An exposed isoleucine on a helix of the target, a DUF262 domain-containing protein, lay between two helices of a 70-residue minibinder and was touched by both. A second isoleucine, a valine, several tyrosines, a glutamate and a lysine made up most of the surrounding site. All structures and outcomes described here were computed, and binding was never measured.

Target sequence: MKTNDTPILDLMKDISRGKIQLPDFQRGWVWDDNRIRGLIASITQNFPVGAAMFLEYGNENVRFKYRTIEGAPTTNAKPEYLILDGQQRLTSIYSSLCSPNAVETRTDRGGKIWRFYYIDITKAIDPAVDRVDAIVSVPETKQITSDFGRKIDLDVSTAENEYKNKTVSSKYYLG

Starting binder sequence: SRKKERVNQYKDIFSVVAKNIATKKGTPKEKISKEKYVDKKLQEIIDSSKSEDELLKKLFDFKKAAEKAN

Folding the sequences together gives this model.
Amino acid sequence: MKTNDTPILDLMKDISRGKIQLPDFQRGWVWDDNRIRGLIASITQNFPVGAAMFLEYGNENVRFKYRTIEGAPTTNAKPEYLILDGQQRLTSIYSSLCSPNAVETRTDRGGKIWRFYYIDITKAIDPAVDRVDAIVSVPETKQITSDFGRKIDLDVSTAENEYKNKTVSSKYYLG
Amino acid sequence: SRKKERVNQYKDIFSVVAKNIATKKGTPKEKISKEKYVDKKLQEIIDSSKSEDELLKKLFDFKKAAEKAN
């Protein structure tokens, strides 16, 4: 059993390379939207994000079918490790910070939504603001609208708008 | 000081962002060189900035330049 003392960035690189995968029987899902915002808040403050447990894969005695984590490049390569515990957390981290795709997540009531996450830099550096309140969840359009779509309250769909709003994508945070 | 803490927070955020942009492609040796360049450039931006507004503008300009180059 391997403890989770490895820096988060190194874990995400190993997921991208296929060195860390899931047993095929495990369900692939991410945490709900608010928990993902909290996760990003913790990572951007270098807080520990919890432990994970891994099974070393590398001989015929480990016979689970394996698959890559959601959003990772598809590979035929055998993993070096399988995730035994912490799969939801690692999937949520990878999806929100590393995968280029919108994150398939859920509302607090369980409805499926697809989100991108942005960090509001002005809030993130303000000591009076809780870091989670600096994490902005946006729909696939990367626009938050009101008045039946007539008013755009936030638009981060372009690099120029990201600058104007002082926001950076969570996906730039890890690669 | 509180100014140092804020500058360090900006540095931490933009270091991660700029390095990830700059190292999307390349050999391991090329990626190491790009990370060193980002570190050097961020320190130059911090050292040359006389206000928080100037610092933030330069940091976003650097991010935009990194996006165009990669």

The central isoleucine was target Ile121. Binder helix 1 ran from target Ile125 past Ile121 to the loop spanning Tyr172 to Gly175, while binder helix 3 covered the target segment from Glu162 to Val168. Each step was made on, and compared with, the best design up to that point, called the parent.

## Step 1: V16K/S33E

Binder Val16, in helix 1, rested against target Tyr173, and binder Ser33, in helix 2, had no persistent target contact. Replacing them with lysine and glutamate was predicted to improve binding greatly, and the variant became the parent.

Lys16 still lay against target Tyr173, and binder Phe60 gained a contact with target Glu162. A lysine can lay its methylene groups along an aromatic ring while keeping its charge in water, which may have suited this position. Its contribution could not be separated from that of S33E.

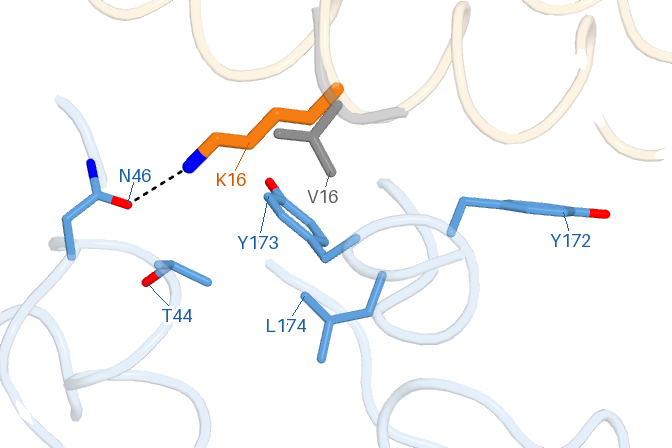
V16K beside target Tyr172, Tyr173 and Leu174, with the old side chain in gray, the new one in orange and target residues in blue. Dashes in these pictures mark polar contacts in a single prediction; the description keeps to bonds found in a majority of the models.

## Step 2: F14A/N20T/K63R/K64S

In helix 1, binder Phe14 touched target Ile121 and Val168, while binder Asn20 met target Tyr172 and hydrogen-bonded to the Leu174 backbone. In helix 3, binder Lys63 formed a salt bridge with target Glu162 and touched Val168, and binder Lys64 met target Ala159. The variant underperformed badly in silico and was dropped.

No reliable binding mode emerged. Alanine removed a large hydrophobic surface, and threonine may have been too short to reach the loop backbone, although any of the replacements could have contributed.

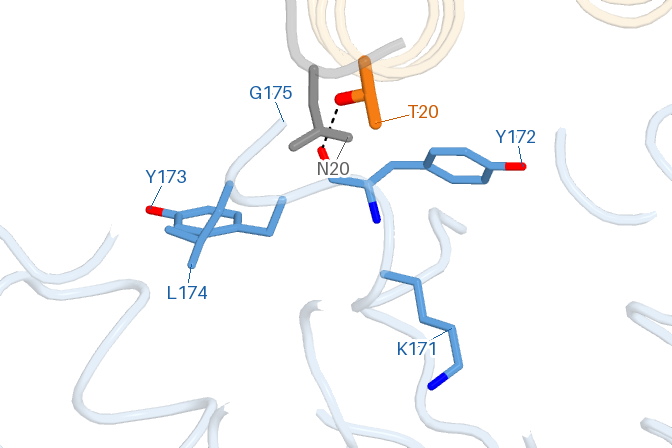
N20T beside the target stretch from Lys171 to Gly175.

## Step 3: Y10E/K16N/E52M/F60W

Binder Tyr10 covered target Ile121 and Ile125, binder Lys16 met target Tyr173, and binder Glu52 had no regular partner. Binder Phe60, in helix 3, sat among target Ile121, Glu162, Tyr163, Lys166, Thr167 and Val168. The combination was computed to be strongly unfavorable and was not kept.

The binder could not be placed with confidence. Plausibly, glutamate was costly to bury against the isoleucines, or tryptophan was too bulky for the space around Phe60.

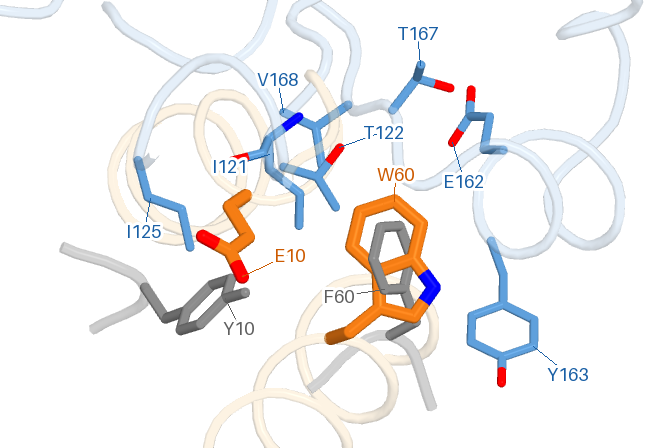
F60W and Y10E, overlaid on the parent's pose, with target Ile121, Ile125, Tyr163 and Val168.

## Step 4: F14L/V17Y/I21K/K57E

Binder Phe14 lay against target Ile121 and Val168. Further along helix 1, binder Val17 and Ile21 both touched target Tyr172, and in helix 3 binder Lys57 touched target Tyr163. These replacements were predicted to be highly deleterious, so the parent stood.

The modelled complex was too uncertain to assign contacts. Crowding by the larger Tyr17 and the loss of a nonpolar partner for target Tyr172 were both possible causes.

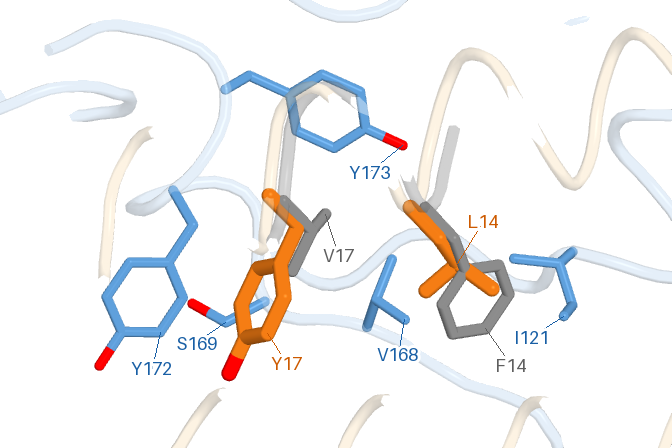
V17Y and F14L, superimposed on the parent's pose, with target Ile121, Val168, Tyr172 and Tyr173.

## Step 5: Q9K/I46V

Binder Gln9, early in helix 1, leaned on target Ile125, whereas binder Ile46, in helix 2, made no lasting target contact. The variant outperformed the parent in silico, and both replacements were carried forward.

Lys9 kept the contact with target Ile125, and Val46 remained off the interface. The longer aliphatic stem of lysine may have fitted the isoleucine better, but the contacts offered no clear explanation.

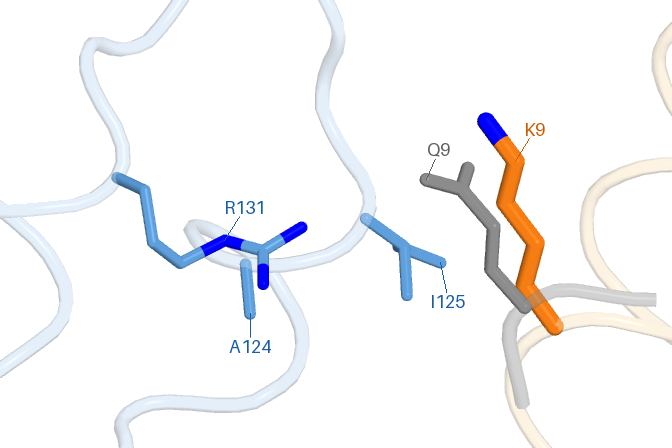
Q9K with target Ala124, Ile125 and Arg131.

## Step 6: K24L/E35A/D53E/A66V

Binder Lys24, in the loop after helix 1, only grazed target Tyr172, and binder Asp53, in helix 3, brushed target Tyr163. Binder Glu35 and Ala66 had no consistent target partners. The set was computed to be favorable and gave the new parent.

Glu53 still only brushed target Tyr163, and the other new side chains made no stable contact. Elsewhere, binder Asn20 gained a hydrogen bond to the target Tyr172 backbone, and binder Phe14 lost contact with target Val168. The benefit may therefore have been indirect, arising from a small adjustment in the seating of helix 1.

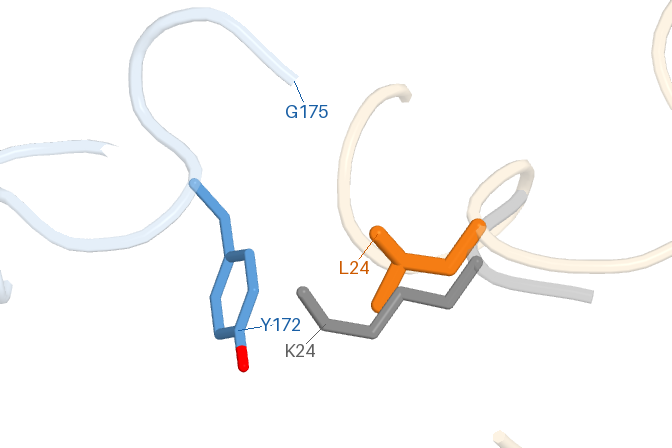
K24L with target Tyr172 and Gly175.

## Step 7: E5R/V17I

In this parent, neither Glu5 nor Val17 of binder helix 1 touched the target consistently. Their replacement was predicted to impair binding severely and was discarded.

Arg5 stayed off the interface, while Ile17 reached target Val168 and Tyr173, and binder Phe14 regained target Val168. Binder Glu67 no longer lay near target Glu162, but binder Lys31 approached the like-charged target Lys13 and Arg17. That repulsion, or wedging by the extra methyl group of Ile17, may have outweighed the added packing.

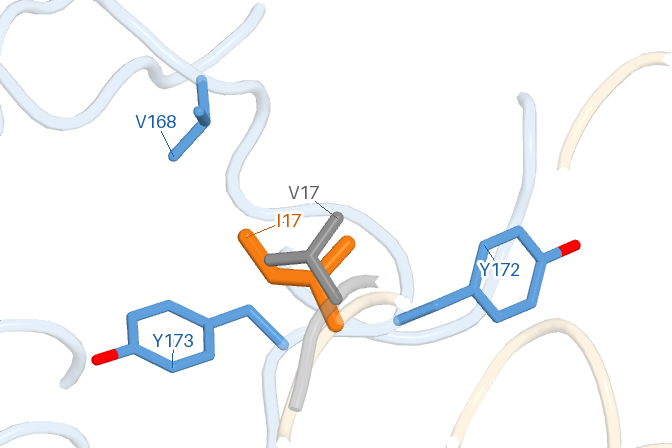
V17I with target Val168, Tyr172 and Tyr173.

## Step 8: Y10I/I32K

Binder Tyr10 spanned target Ile121 and Ile125, and binder Ile32, in helix 2, had no sustained contact. The pair was predicted to be roughly neutral, and the parent was retained.

Ile10 reached only target Ile125, Lys32 found no partner, and binder Lys9 lost a hydrogen bond to the target Ile125 backbone. In exchange, binder Phe14 touched target Val168, and binder Glu53 gained a hydrogen bond to target Tyr163 and a salt bridge with target Lys166. The gains and losses probably offset each other.

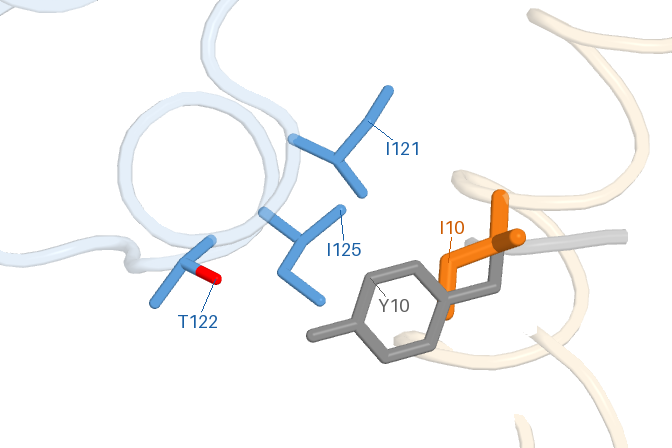
Y10I with target Ile121, Thr122 and Ile125.

## Step 9: K9R/F14R/L24V/K64D

Binder Lys9 lay against target Ile125 and hydrogen-bonded to its backbone. Binder Phe14 and Lys64 touched target Ile121 and Ala159, respectively, and binder Leu24 had no regular partner. In silico, the variant underperformed by a wide margin and was set aside.

It had no well-defined placement on the target. A charged arginine facing Ile121 was a likely liability, and aspartate, which forms helices poorly, may also have weakened helix 3.

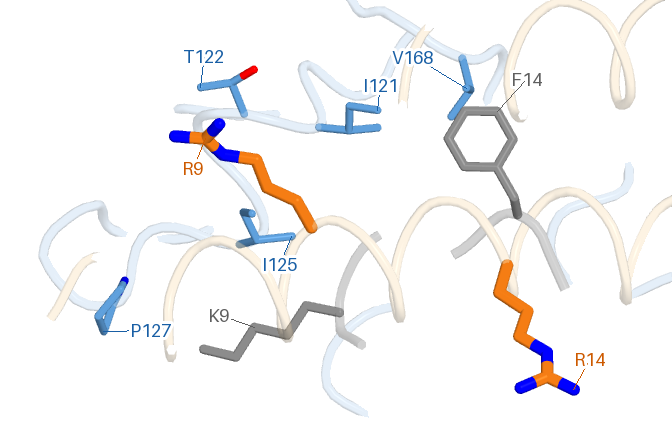
F14R and K9R, laid onto the parent's pose, with target Ile121, Ile125, Pro127 and Val168.

## Step 10: P28E/F62L

Neither binder Pro28, in helix 2, nor binder Phe62, in helix 3, made persistent contact with the target. Replacing them was computed to be very unfavorable, leaving the parent unchanged.

No trustworthy complex was obtained, and interface contacts did not explain why. The proline or the phenylalanine may have helped to hold the binder's helices in register.

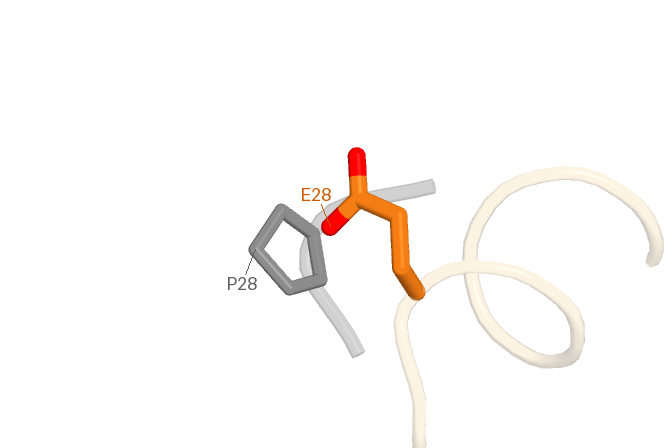
P28E, overlaid on the parent's pose, with no target residue near enough to be drawn.

## Step 11: I13Y/F14Y/N20S/K57L

Binder Ile13 and Phe14 both pressed on target Ile121. Binder Asn20 hydrogen-bonded to the backbone of target Tyr172 and Leu174 and touched Gly175, while binder Lys57 met target Tyr163. The replacements were predicted to be strongly deleterious and were not adopted.

The binding mode became uncertain. The tyrosines would have brought bulk and hydroxyl groups to a nonpolar patch, and serine probably lacked the reach of the asparagine amide.

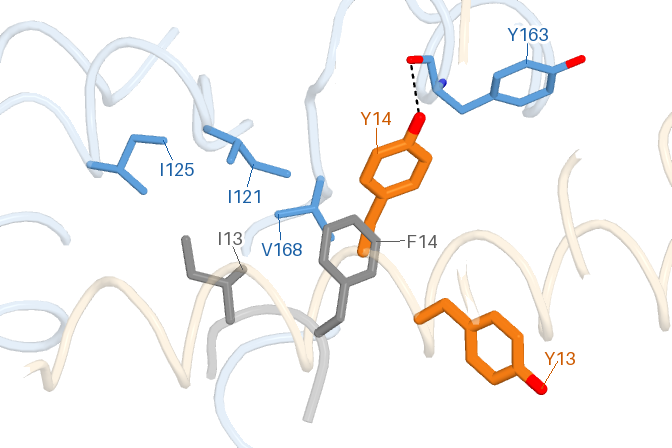
F14Y and I13Y with target Ile121, Ile125, Tyr163 and Val168.

## Step 12: Y10I/V17I

Binder Tyr10 contacted target Ile121 and Ile125, and binder Val17 had no stable partner. Bringing these previously tried replacements together was predicted to impair binding greatly, and the parent was kept.

The binder shifted, with Ile10 on target Ile125 and Ile17 on target Val168. Neither binder position 10 nor Ile13 now touched target Ile121, and binder Lys9 lost its backbone hydrogen bond. Because Y10I had been tolerated in step 8 and both V17I variants fared poorly, added bulk at position 17 was the likelier cause, although it was never tested alone.

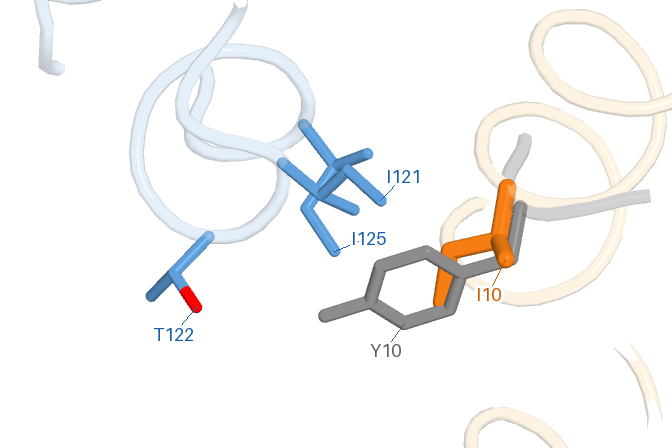
Y10I beside target Ile121, Thr122 and Ile125.

## Step 13: L56E/F60V

In helix 3, binder Leu56 lay along target Lys166, and binder Phe60 filled the space between target Ile121 and the segment from Glu162 to Val168. This pair was computed to be highly unfavorable and was rejected.

No convincing arrangement of the two proteins was found. Valine was probably too small to stand in for the ring, and any attraction between Glu56 and target Lys166 was evidently not enough to compensate.

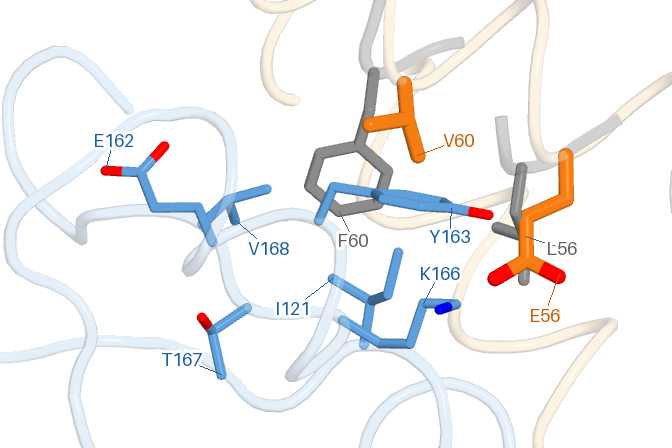
F60V and L56E, superimposed on the parent's pose, with target Ile121, Tyr163, Lys166 and Val168.

## Step 14: R6Q/Y10S/L56R/K64I

Binder Arg6 touched target Ile125, and binder Tyr10 covered both target isoleucines. Binder Leu56 and Lys64 met target Lys166 and Ala159, respectively. The variant substantially underperformed the parent in silico and went no further.

The binder adopted a different pose, in which Ser10 grazed target Tyr163 and the other new residues had no lasting contacts. Loss of nonpolar cover at position 10, perhaps with repulsion between Arg56 and target Lys166, may have disfavored the original arrangement.

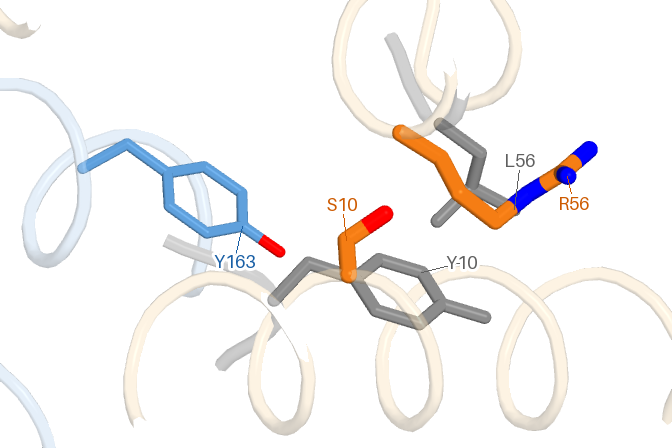
Y10S and L56R with target Tyr163, the parent being laid onto the new pose.

## Step 15: R6E/Y10F/I13V/F14M

Along helix 1, binder Arg6 met target Ile125, binder Ile13 and Phe14 met target Ile121, and binder Tyr10 touched both. The set was predicted to be severely deleterious and was not carried forward.

The binder's position could not be established. Although three replacements were conservative, together they may have loosened the fit around the isoleucines, and the charge reversal at position 6 could also have mattered.

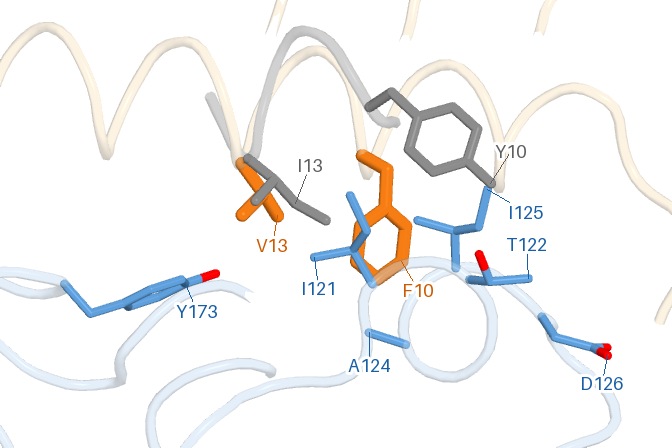
Y10F and I13V, overlaid on the parent's pose, with target Ile121, Thr122, Ile125 and Tyr173.

## The best design and the preferences of the site

The best design came from step 6. It carried Q9K/V16K/K24L/S33E/E35A/I46V/D53E/A66V, far outperformed the starting binder in silico and had a confidently modelled interface.

Final binder sequence: SRKKERVNKYKDIFSKVAKNIATLKGTPKEKIEKAKYVDKKLQEIVDSSKSEEELLKKLFDFKKAVEKAN

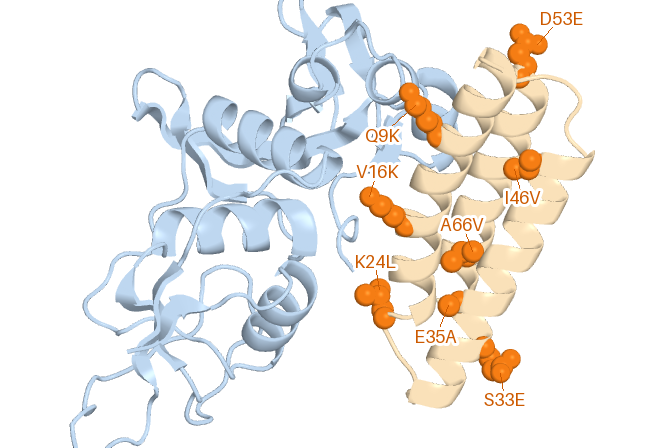
The whole final complex, with the target in pale blue, the binder in pale orange and side chains that differ from the start as orange spheres.

The predictions favored a closely fitted hydrophobic center, with binder Tyr10, Ile13, Phe14 and Phe60 around target Ile121, and binder Leu56 along target Lys166. Isoleucine was tolerated at binder position 10 in one combination. At the rim they favored long, positively charged side chains: binder Arg6 and Lys9 on target Ile125, and binder Lys16, Lys57 and Lys64 on target Tyr173, Tyr163 and Ala159, respectively. Polar anchoring came mainly from binder Asn20 at the target loop backbone and from binder Lys63 paired with target Glu162.

Since no replacement was tested alone, what to avoid remained an inference. The predictions disfavored variants that put charge into the hydrophobic center, replaced binder Phe14 or Phe60, shortened Asn20 or enlarged Val17, as well as the joint loss of binder Pro28 and Phe62 outside the interface. They favored keeping the center intact and making adjustments at the rim and beyond it.